The starting design is a 64-residue minibinder that lays an extended N-terminal segment and its first helix against the bacterial flavoprotein WrbA. All structures and binding effects described here are computed, not measured.

Target sequence: MRILVVVASNTGRTLRIAEELAEGAASEGAEVVLASADEATNDDLLEADAIVLGSGVHMGGVESPMRAFMERASPLWLEGRLRGRLGAAFVTAGLGGRGGAELALVSLLANLAEHGCLLVPMHNRLHGFREGGSHWGPVAWTNPRAGVAGPTPDHLEAARSHGRWIAQCCERWLRGVDAGGANQESDRSR

Starting binder: SIVIKMSEKNQAELAIAKAPDEHKPEFKKELKDFLKEIKGEKDQDKKNQRIAKFAEDFRARIAQ

Predicted complex (target, then binder):
């Protein structure tokens, strides 16, 4: 299975989260492409079984390279080319980004849903969920009281756990597609 | 496996993000100063070679 992680980051904090999420997915046997939004292409999207979009939060929304990437993908929407793939999202924000971070995160998920992707949220049993997540996806808040400019270990743990979960869901989904007639008798309501 | 599709600049920023917080401002300044200096290089192939060399050396130094 191939998982695409597209990231837009001005400061490297979102890149660090993206790398950790990618490591989590790779640990489950995924082939991961970790691409910046400037370098990612529509072919990368077409080759992916799961698509993960991650961005820093800027002025209540995603970074402009991520917005541009989503717009470049609009021809794929027109033809329904991404239907049935898995989709997930994550964001990073400073403390002043409260209120905007979840809106930006949901905007990423809305775009994936628009393409007909099956969304993979964070459930409450994922390791690190309480400290570094939200039900929609990982959210890394800067903590100025601790003097920490980068993601905390808890944020990284949540990202890695979500990456593992995305890959596990992707494998289950692909197995079901490949085995399309495997449960014909149970599916026939016998 | 993980395949990286990002610029040398983004990879340098990722290396800074892994560094101890107390050193990040100095490393950010060093990267910024290099990027300002390299703007004067007009030969794109030379520019790319200088960026790659800087990024390799930079990543090796800050990992220590």
């Amino acid at each position: 299975m191939r998982i695409l992680v597209v990231v837009a980051s001005n400061t490297g904090r979102t890149l660090r989260i993206a790398e950790e999420l990618a490591e989590g997915a790779a640990s489950e046997g995924a082939e991961v492409v970790l691409a910046s939004a400037d370098e990612a292409t529509n072919d990368d999207l077409l080759e992916a079984d799961a698509i993960v979009l991650g961005s820093g939060v800027h002025m209540g929304g995603v970074e402009s390279p991520m917005r541009a990437f989503m717009e470049r993908a609009s021809p794929l929407w027109l033809e329904g080319r991404l239907r049935g793939r898995l989709g997930a999202a994550f964001v990073t924000a400073g403390l002043g980004g409260r209120g905007g971070a979840e809106l930006a995160l949901v905007s990423l998920l809305a775009n994936l849903a628009e393409h007909g992707c099956l969304l993979v949220p964070m459930h409450n049993r994922l390791h690190g969920f309480r400290e570094g997540g939200s039900h929609w996806g990982p959210v890394a808040w800067t903590n100025p009281r601790a003097g920490v400019a980068g993601p905390t270990p808890d944020h990284l743990e949540a990202a890695r756990s979500h990456g593992r979960w995305i890959a596990q869901c992707c494998e289950r989904w692909l197995r079901g597609v490949d085995a399309g007639g495997a449960n014909q008798e149970s599916d026939r309501s016998r | 496996s993980i395949v990286i599709k990002m610029s040398e600049k983004n990879q340098a920023e990722l290396a800074i993000a892994k560094a101890p917080d107390e050193h990040k401002p100095e490393f950010k300044k060093e990267l910024k100063d290099f990027l300002k200096e390299i703007k004067g290089e007009k030969d794109q192939d030379k520019k790319n070679q200088r960026i790659a060399k800087f990024a390799e050396d930079f990543r090796a130094r800050i990992a220590q």

The binder's S1, V3 and K5 form backbone hydrogen bonds along a target strand, at V32, L34 and S36. Binder I2 rests on target A22, E23 and A26, while binder I4 and M6 touch target L34. From the first helix, binder N10 and L14 cover target L15, and binder K18 pairs with target E19. Each variant makes replacements in the best binder so far, the parent sequence.

Q: How does binding respond to E to M at position 13, D to E at 21 and Q to E at 44?

A: Predicted binding is about the same, so the parent stays. Binder M13 settles against target T11, where glutamate only skimmed the neighbouring residues, and E21 makes firmer contact with target A149. Position 44 remains outside the interface. These small additions bring no clear benefit.

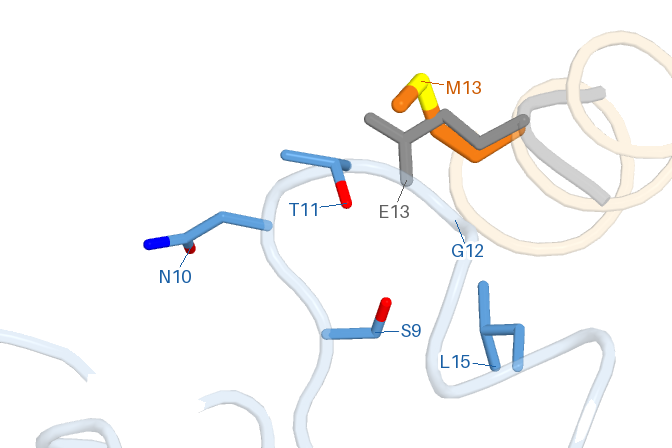
E to M at position 13, with the old side chain gray, the new one orange, and target S9, N10, T11, G12 and L15 blue. Only one of the repeated predictions is pictured each time, with dashes for its possible hydrogen bonds; the text follows the consensus of the predictions, so the two can differ.

Q: Are S to V at position 1, I to W at 4 and K to N at 5 enhancing, neutral or detrimental?

A: Strongly detrimental to predicted affinity. The variant cannot be placed reliably, so its contacts are unknown. Asparagine lacks the charge that pairs binder K5 with target D44, and tryptophan may fit awkwardly beside target L34.

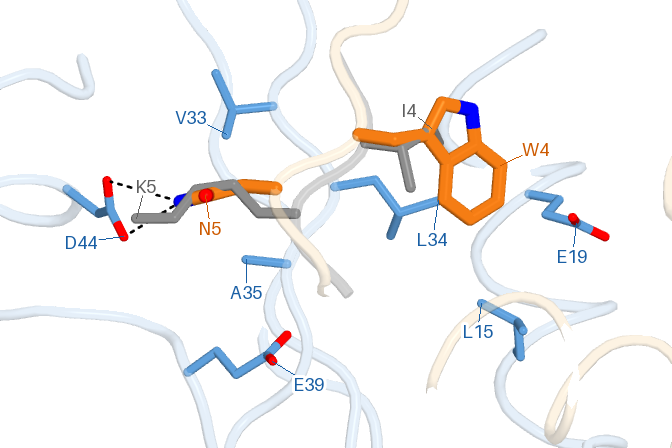
K to N at position 5 and I to W at 4, with target E19, L34, E39 and D44.

Q: What happens with S to K at position 1, I to W at 4 and K to N at 18?

A: Predicted binding decreases. Binder K1 gains a salt bridge to target E31, and W4 reaches target E19 as well as L34. Binder N18, however, offers target E19 a hydrogen bond in place of a salt bridge. That trade, or the tryptophan's bulk, may outweigh the gains.

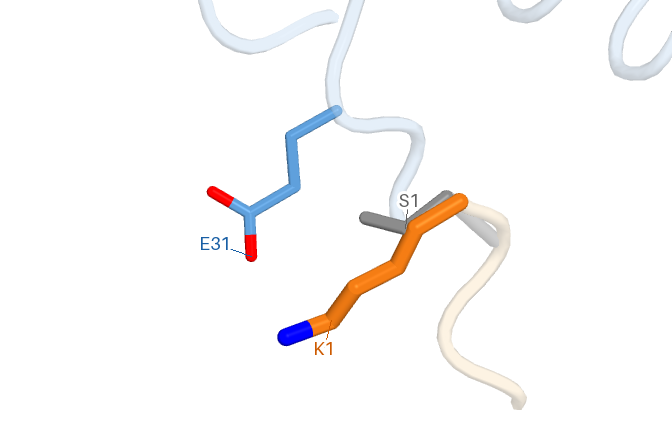
S to K at position 1, with target E31.

Q: What is the outcome of K to R at position 5 with L to W at 14?

A: Modelled binding is impaired, and no dependable pose emerges. Arginine keeps the positive charge, while tryptophan greatly enlarges a side chain lying against target L15, R16 and E19. Crowding is plausible, but either replacement could be responsible.

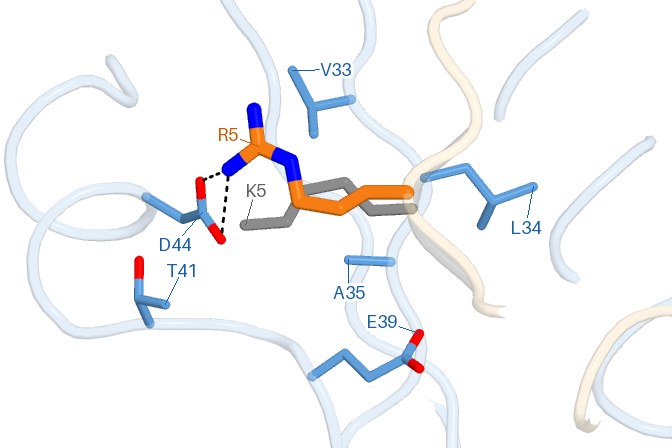
K to R at position 5, with target A35, E39 and D44.

Q: How would you classify V to N at position 3 with K to I at 5?

A: Detrimental in the prediction, with the binder's placement uncertain. Both original residues bond to the target strand through their backbones. Isoleucine cannot keep lysine's salt bridge to target D44, which may help hold the segment in place.

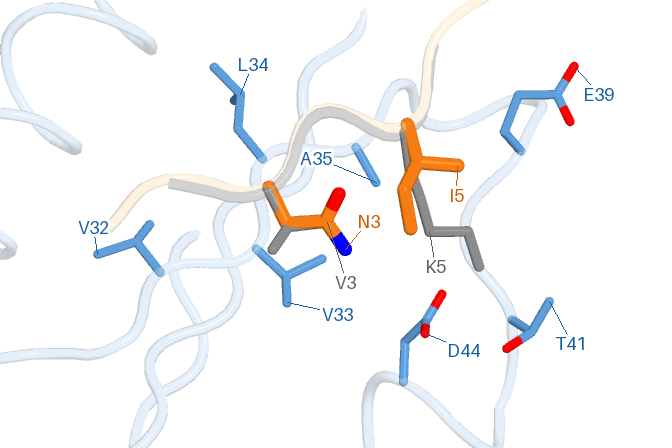
K to I at position 5 and V to N at 3, with target V32, L34, E39 and D44.

Q: Suppose we introduce I to A at positions 2 and 4, V to I at 3 and K to A at 18. What happens?

A: Predicted binding falls sharply, leaving no trustworthy pose. The alanines trim away side chains that meet target A22, E23, A26 and L34, and remove the charge facing target E19. Together they probably leave too little grip.

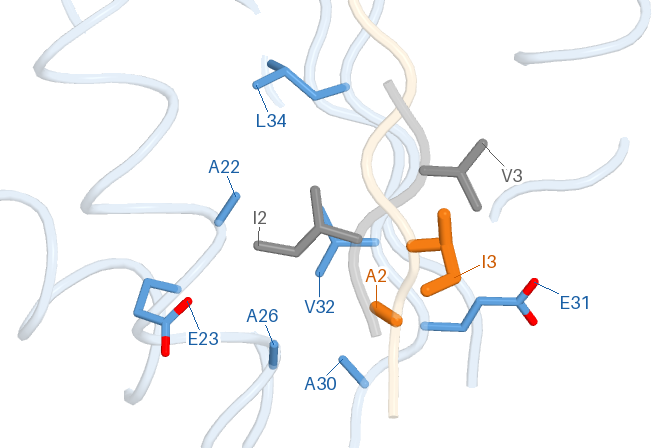
I to A at position 2 and V to I at 3, with target A22, E23, A26, V32 and L34.

Q: How does binding fare with K to R at position 9 and N to L at 10?

A: Predicted binding improves, and this becomes the parent sequence. Binder R9 only grazes target N10, where lysine had no steady partner. Binder L10 meets target L15 as asparagine did, but now two nonpolar side chains face each other. That is a plausible source of the gain, though the replacements are not separated.

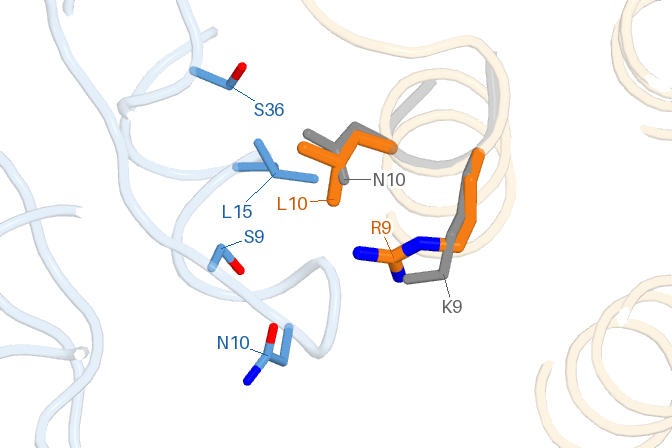
N to L at position 10 and K to R at 9, with target S9, N10, L15 and S36.

Q: Enhancing, neutral or detrimental: I to P at position 2, V to N at 3, Q to K at 11 and N to Y at 48?

A: Enhancing, by prediction, and all four carry forward. The pose shifts. Binder P2 gives up the patch at target A22, E23 and A26, and I4 moves there from target L34. Binder N3 keeps a backbone bond to target V32, while S1 switches to target E23.

In this arrangement binder K5 pairs with target E31, and R9 with target D38 and E39. Binder K11 and Y48 make no lasting contact, so the benefit may come from the segment's new alignment.

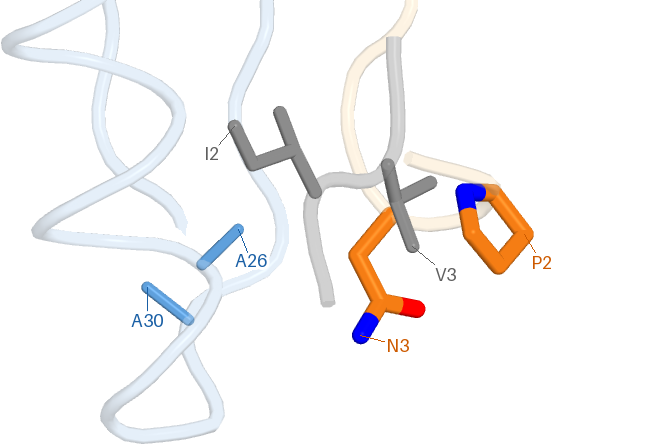
V to N at position 3 and I to P at 2, with the old binder laid onto the new pose beside target A26 and A30.

Q: What happens after N to M at position 3, K to S at 5 and R to Y at 9?

A: Computed binding drops steeply, and the pose is unresolved. Serine and tyrosine remove the positive charges that pair with target E31, D38 and E39, a likely cost on such an acidic surface.

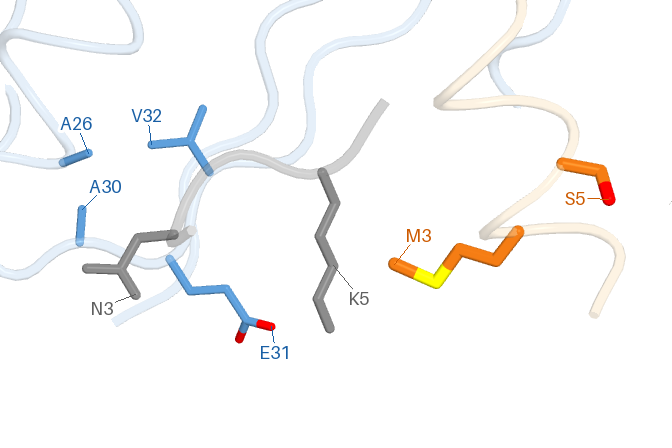
N to M at position 3 and K to S at 5, laid onto the parent's pose beside target A26, A30, E31 and V32.

Q: How would you characterise N to R at position 3, I to V at 4, R to Y at 9 and A to N at 17?

A: Predicted binding is greatly impaired. Binder R3 adds a salt bridge to target E31, and V4 stays on the target helix. But Y9 touches target D38 and E39 without pairing charges, and N17 loses alanine's close fit against target G12 and R16. Binder K18 also loses its bridge to target E19. The losses appear to dominate.

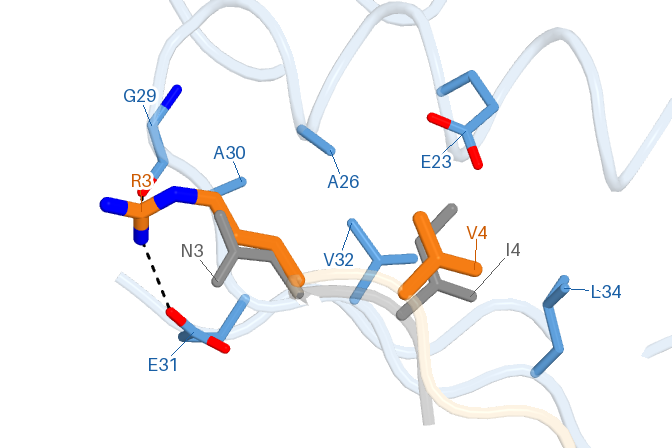
N to R at position 3 and I to V at 4, with target E23, A26, E31, V32 and L34.

Q: Do I to E at position 4 and L to I at 10 help, hurt or do neither?

A: They hurt predicted affinity badly, and no reliable placement is found. Glutamate would put a negative charge near target E23. Isoleucine branches closer to the backbone than leucine and may fit less well against target L15, L34 and A35.

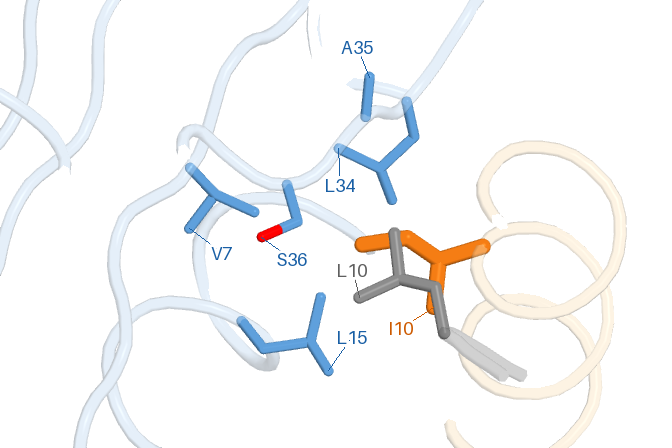
L to I at position 10, with target V7, L15, L34, A35 and S36.

Q: What if we introduce S to N at position 7 and L to W at 14?

A: Modelled binding decreases sharply. Binder N7 keeps the hydrogen bond to target E39 and adds a backbone bond to target L34. Binder W14 spreads onto target R16, while A17 loses its contacts and R9 loses its bridge to target E39. Both variants containing W14 fare worse, suggesting that the ring disturbs how the helix sits.

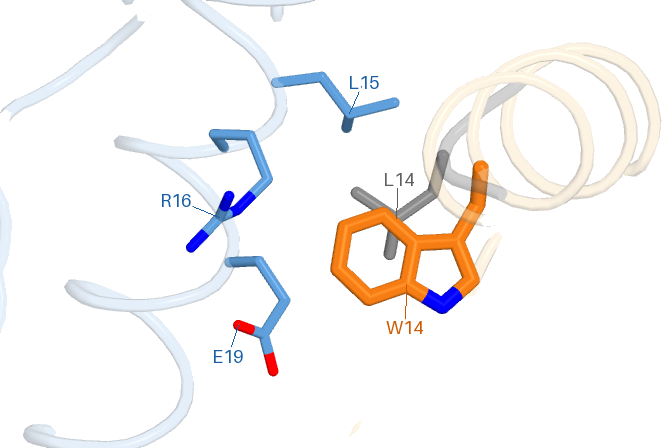
L to W at position 14, with target L15, R16 and E19.

Q: What is the outcome of P to G at position 2, E to I at 8, R to K at 9 and D to E at 21?

A: Predicted binding is impaired. Of these positions only 9 meets the target, and lysine merely brushes target E39 where arginine bridged D38 and E39. Arginine's longer reach and broad charged tip may matter, although the other replacements could affect the binder's shape.

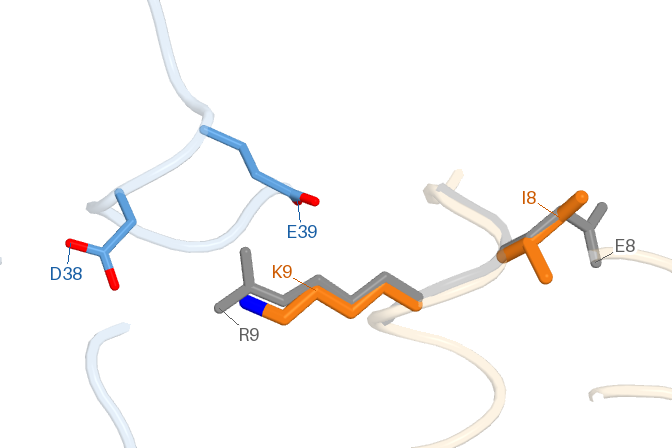
R to K at position 9 and E to I at 8, with target D38 and E39.

Q: How should we classify R to H at position 9 with L to V at 10?

A: Detrimental to computed affinity. Binder H9 hydrogen-bonds with target S36 and E39, but the salt bridges disappear, as expected for a mostly neutral side chain. Binder V10 keeps leucine's partners, though it may fill the space less fully.

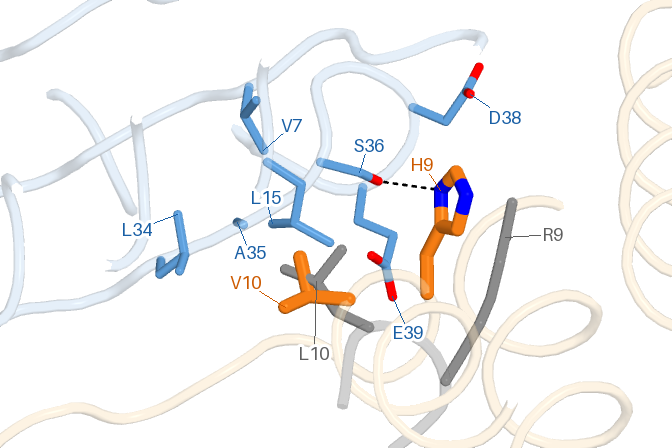
L to V at position 10 and R to H at 9, with target L15, L34, S36, D38 and E39.

Q: What happens with K to R at position 24, K to N at 28 and Q to L at 44?

A: Predicted binding increases, giving a new parent sequence. None of the new side chains steadily touches the target, and position 28 loses a faint contact with target N10 and T11. Elsewhere, binder D21 gains a hydrogen bond to the backbone of target G150. Contacts at the replaced positions do not explain the gain.

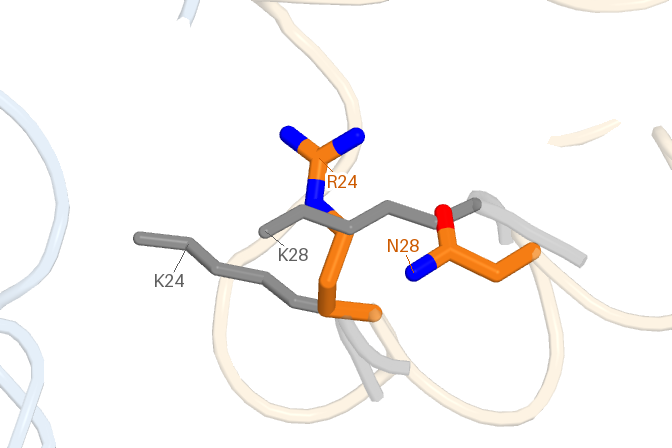
K to N at position 28 and K to R at 24, with the old binder laid onto the new pose and no target residue near enough to draw.

Q: How does binding respond to E to K at position 13, L to A at 14, A to Y at 17 and D to A at 21?

A: It is predicted to weaken. Binder K13 gains a hydrogen bond to the backbone of target S9, and Y17 exchanges target R16 for T11. Meanwhile A14 no longer reaches target R16 or E19, and A21 loses the bonds to target A149 and G150. Shortening those side chains probably costs more than the additions return.

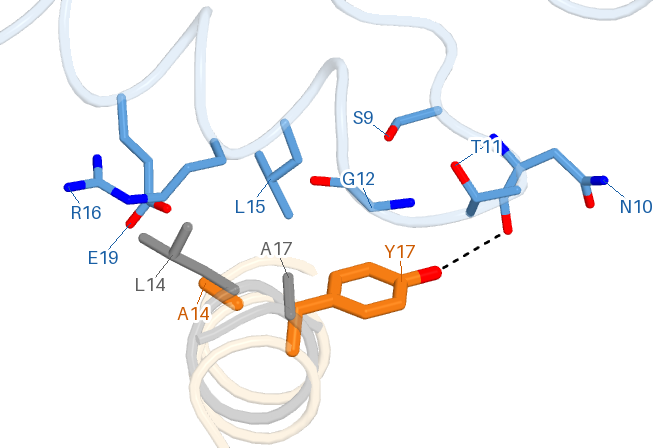
A to Y at position 17 and L to A at 14, with target T11, G12, L15, R16 and E19.

Q: Are N to P at position 3 and I to R at 4 enhancing, neutral or detrimental?

A: Strongly detrimental to predicted binding. Binder R4 forms salt bridges with target E19 and E23 but gives up isoleucine's contact with target A26. Proline has no backbone NH, and the bond to target V32 vanishes, as does binder S1's bond to target E23. New charge pairs seem unable to offset the disturbed strand pairing.

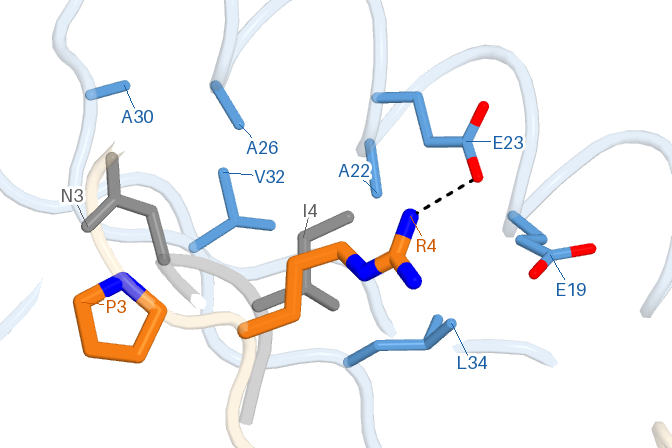
I to R at position 4 and N to P at 3, with target E19, A22, E23, A26 and V32.

The best design overall is the variant that introduces R24, N28 and L44. It also inherits P2, N3, R9, L10, K11 and Y48, and is predicted to bind far better than the start, with a confidently modelled interface.

Final binder: SPNIKMSERLKAELAIAKAPDEHRPEFNKELKDFLKEIKGEKDLDKKYQRIAKFAEDFRARIAQ

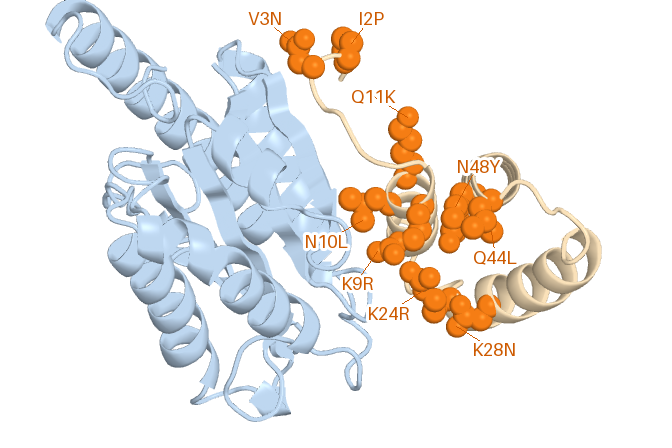
The whole final complex, with the target pale blue, the binder pale orange and side chains that differ from the start as orange spheres.

The predictions favor a binder that pairs its backbone with target V32 and L34 through positions 3 and 5, and sets a nonpolar I4 against target A22, E23 and A26. On the first helix, they favor leucines at 10 and 14 around target L15, and a small A17 beside target G12 and R16. Positive side chains meet the surrounding acids: binder K5 with target E31, R9 with target D38 and E39, and K18 with target E19. Binder S7 hydrogen-bonds to target E39, and D21 to the backbone of target A149 and G150.

Because every variant combines replacements, preferences at single positions remain inferences. With that caution, the predictions argue against proline at binder position 3, charge or tryptophan at 4, branching next to the backbone at 10, tryptophan or alanine at 14, and giving up K5, R9 or K18. Above all, they favor keeping the strand pairing, nonpolar fit and salt bridges together over adding a contact at their expense.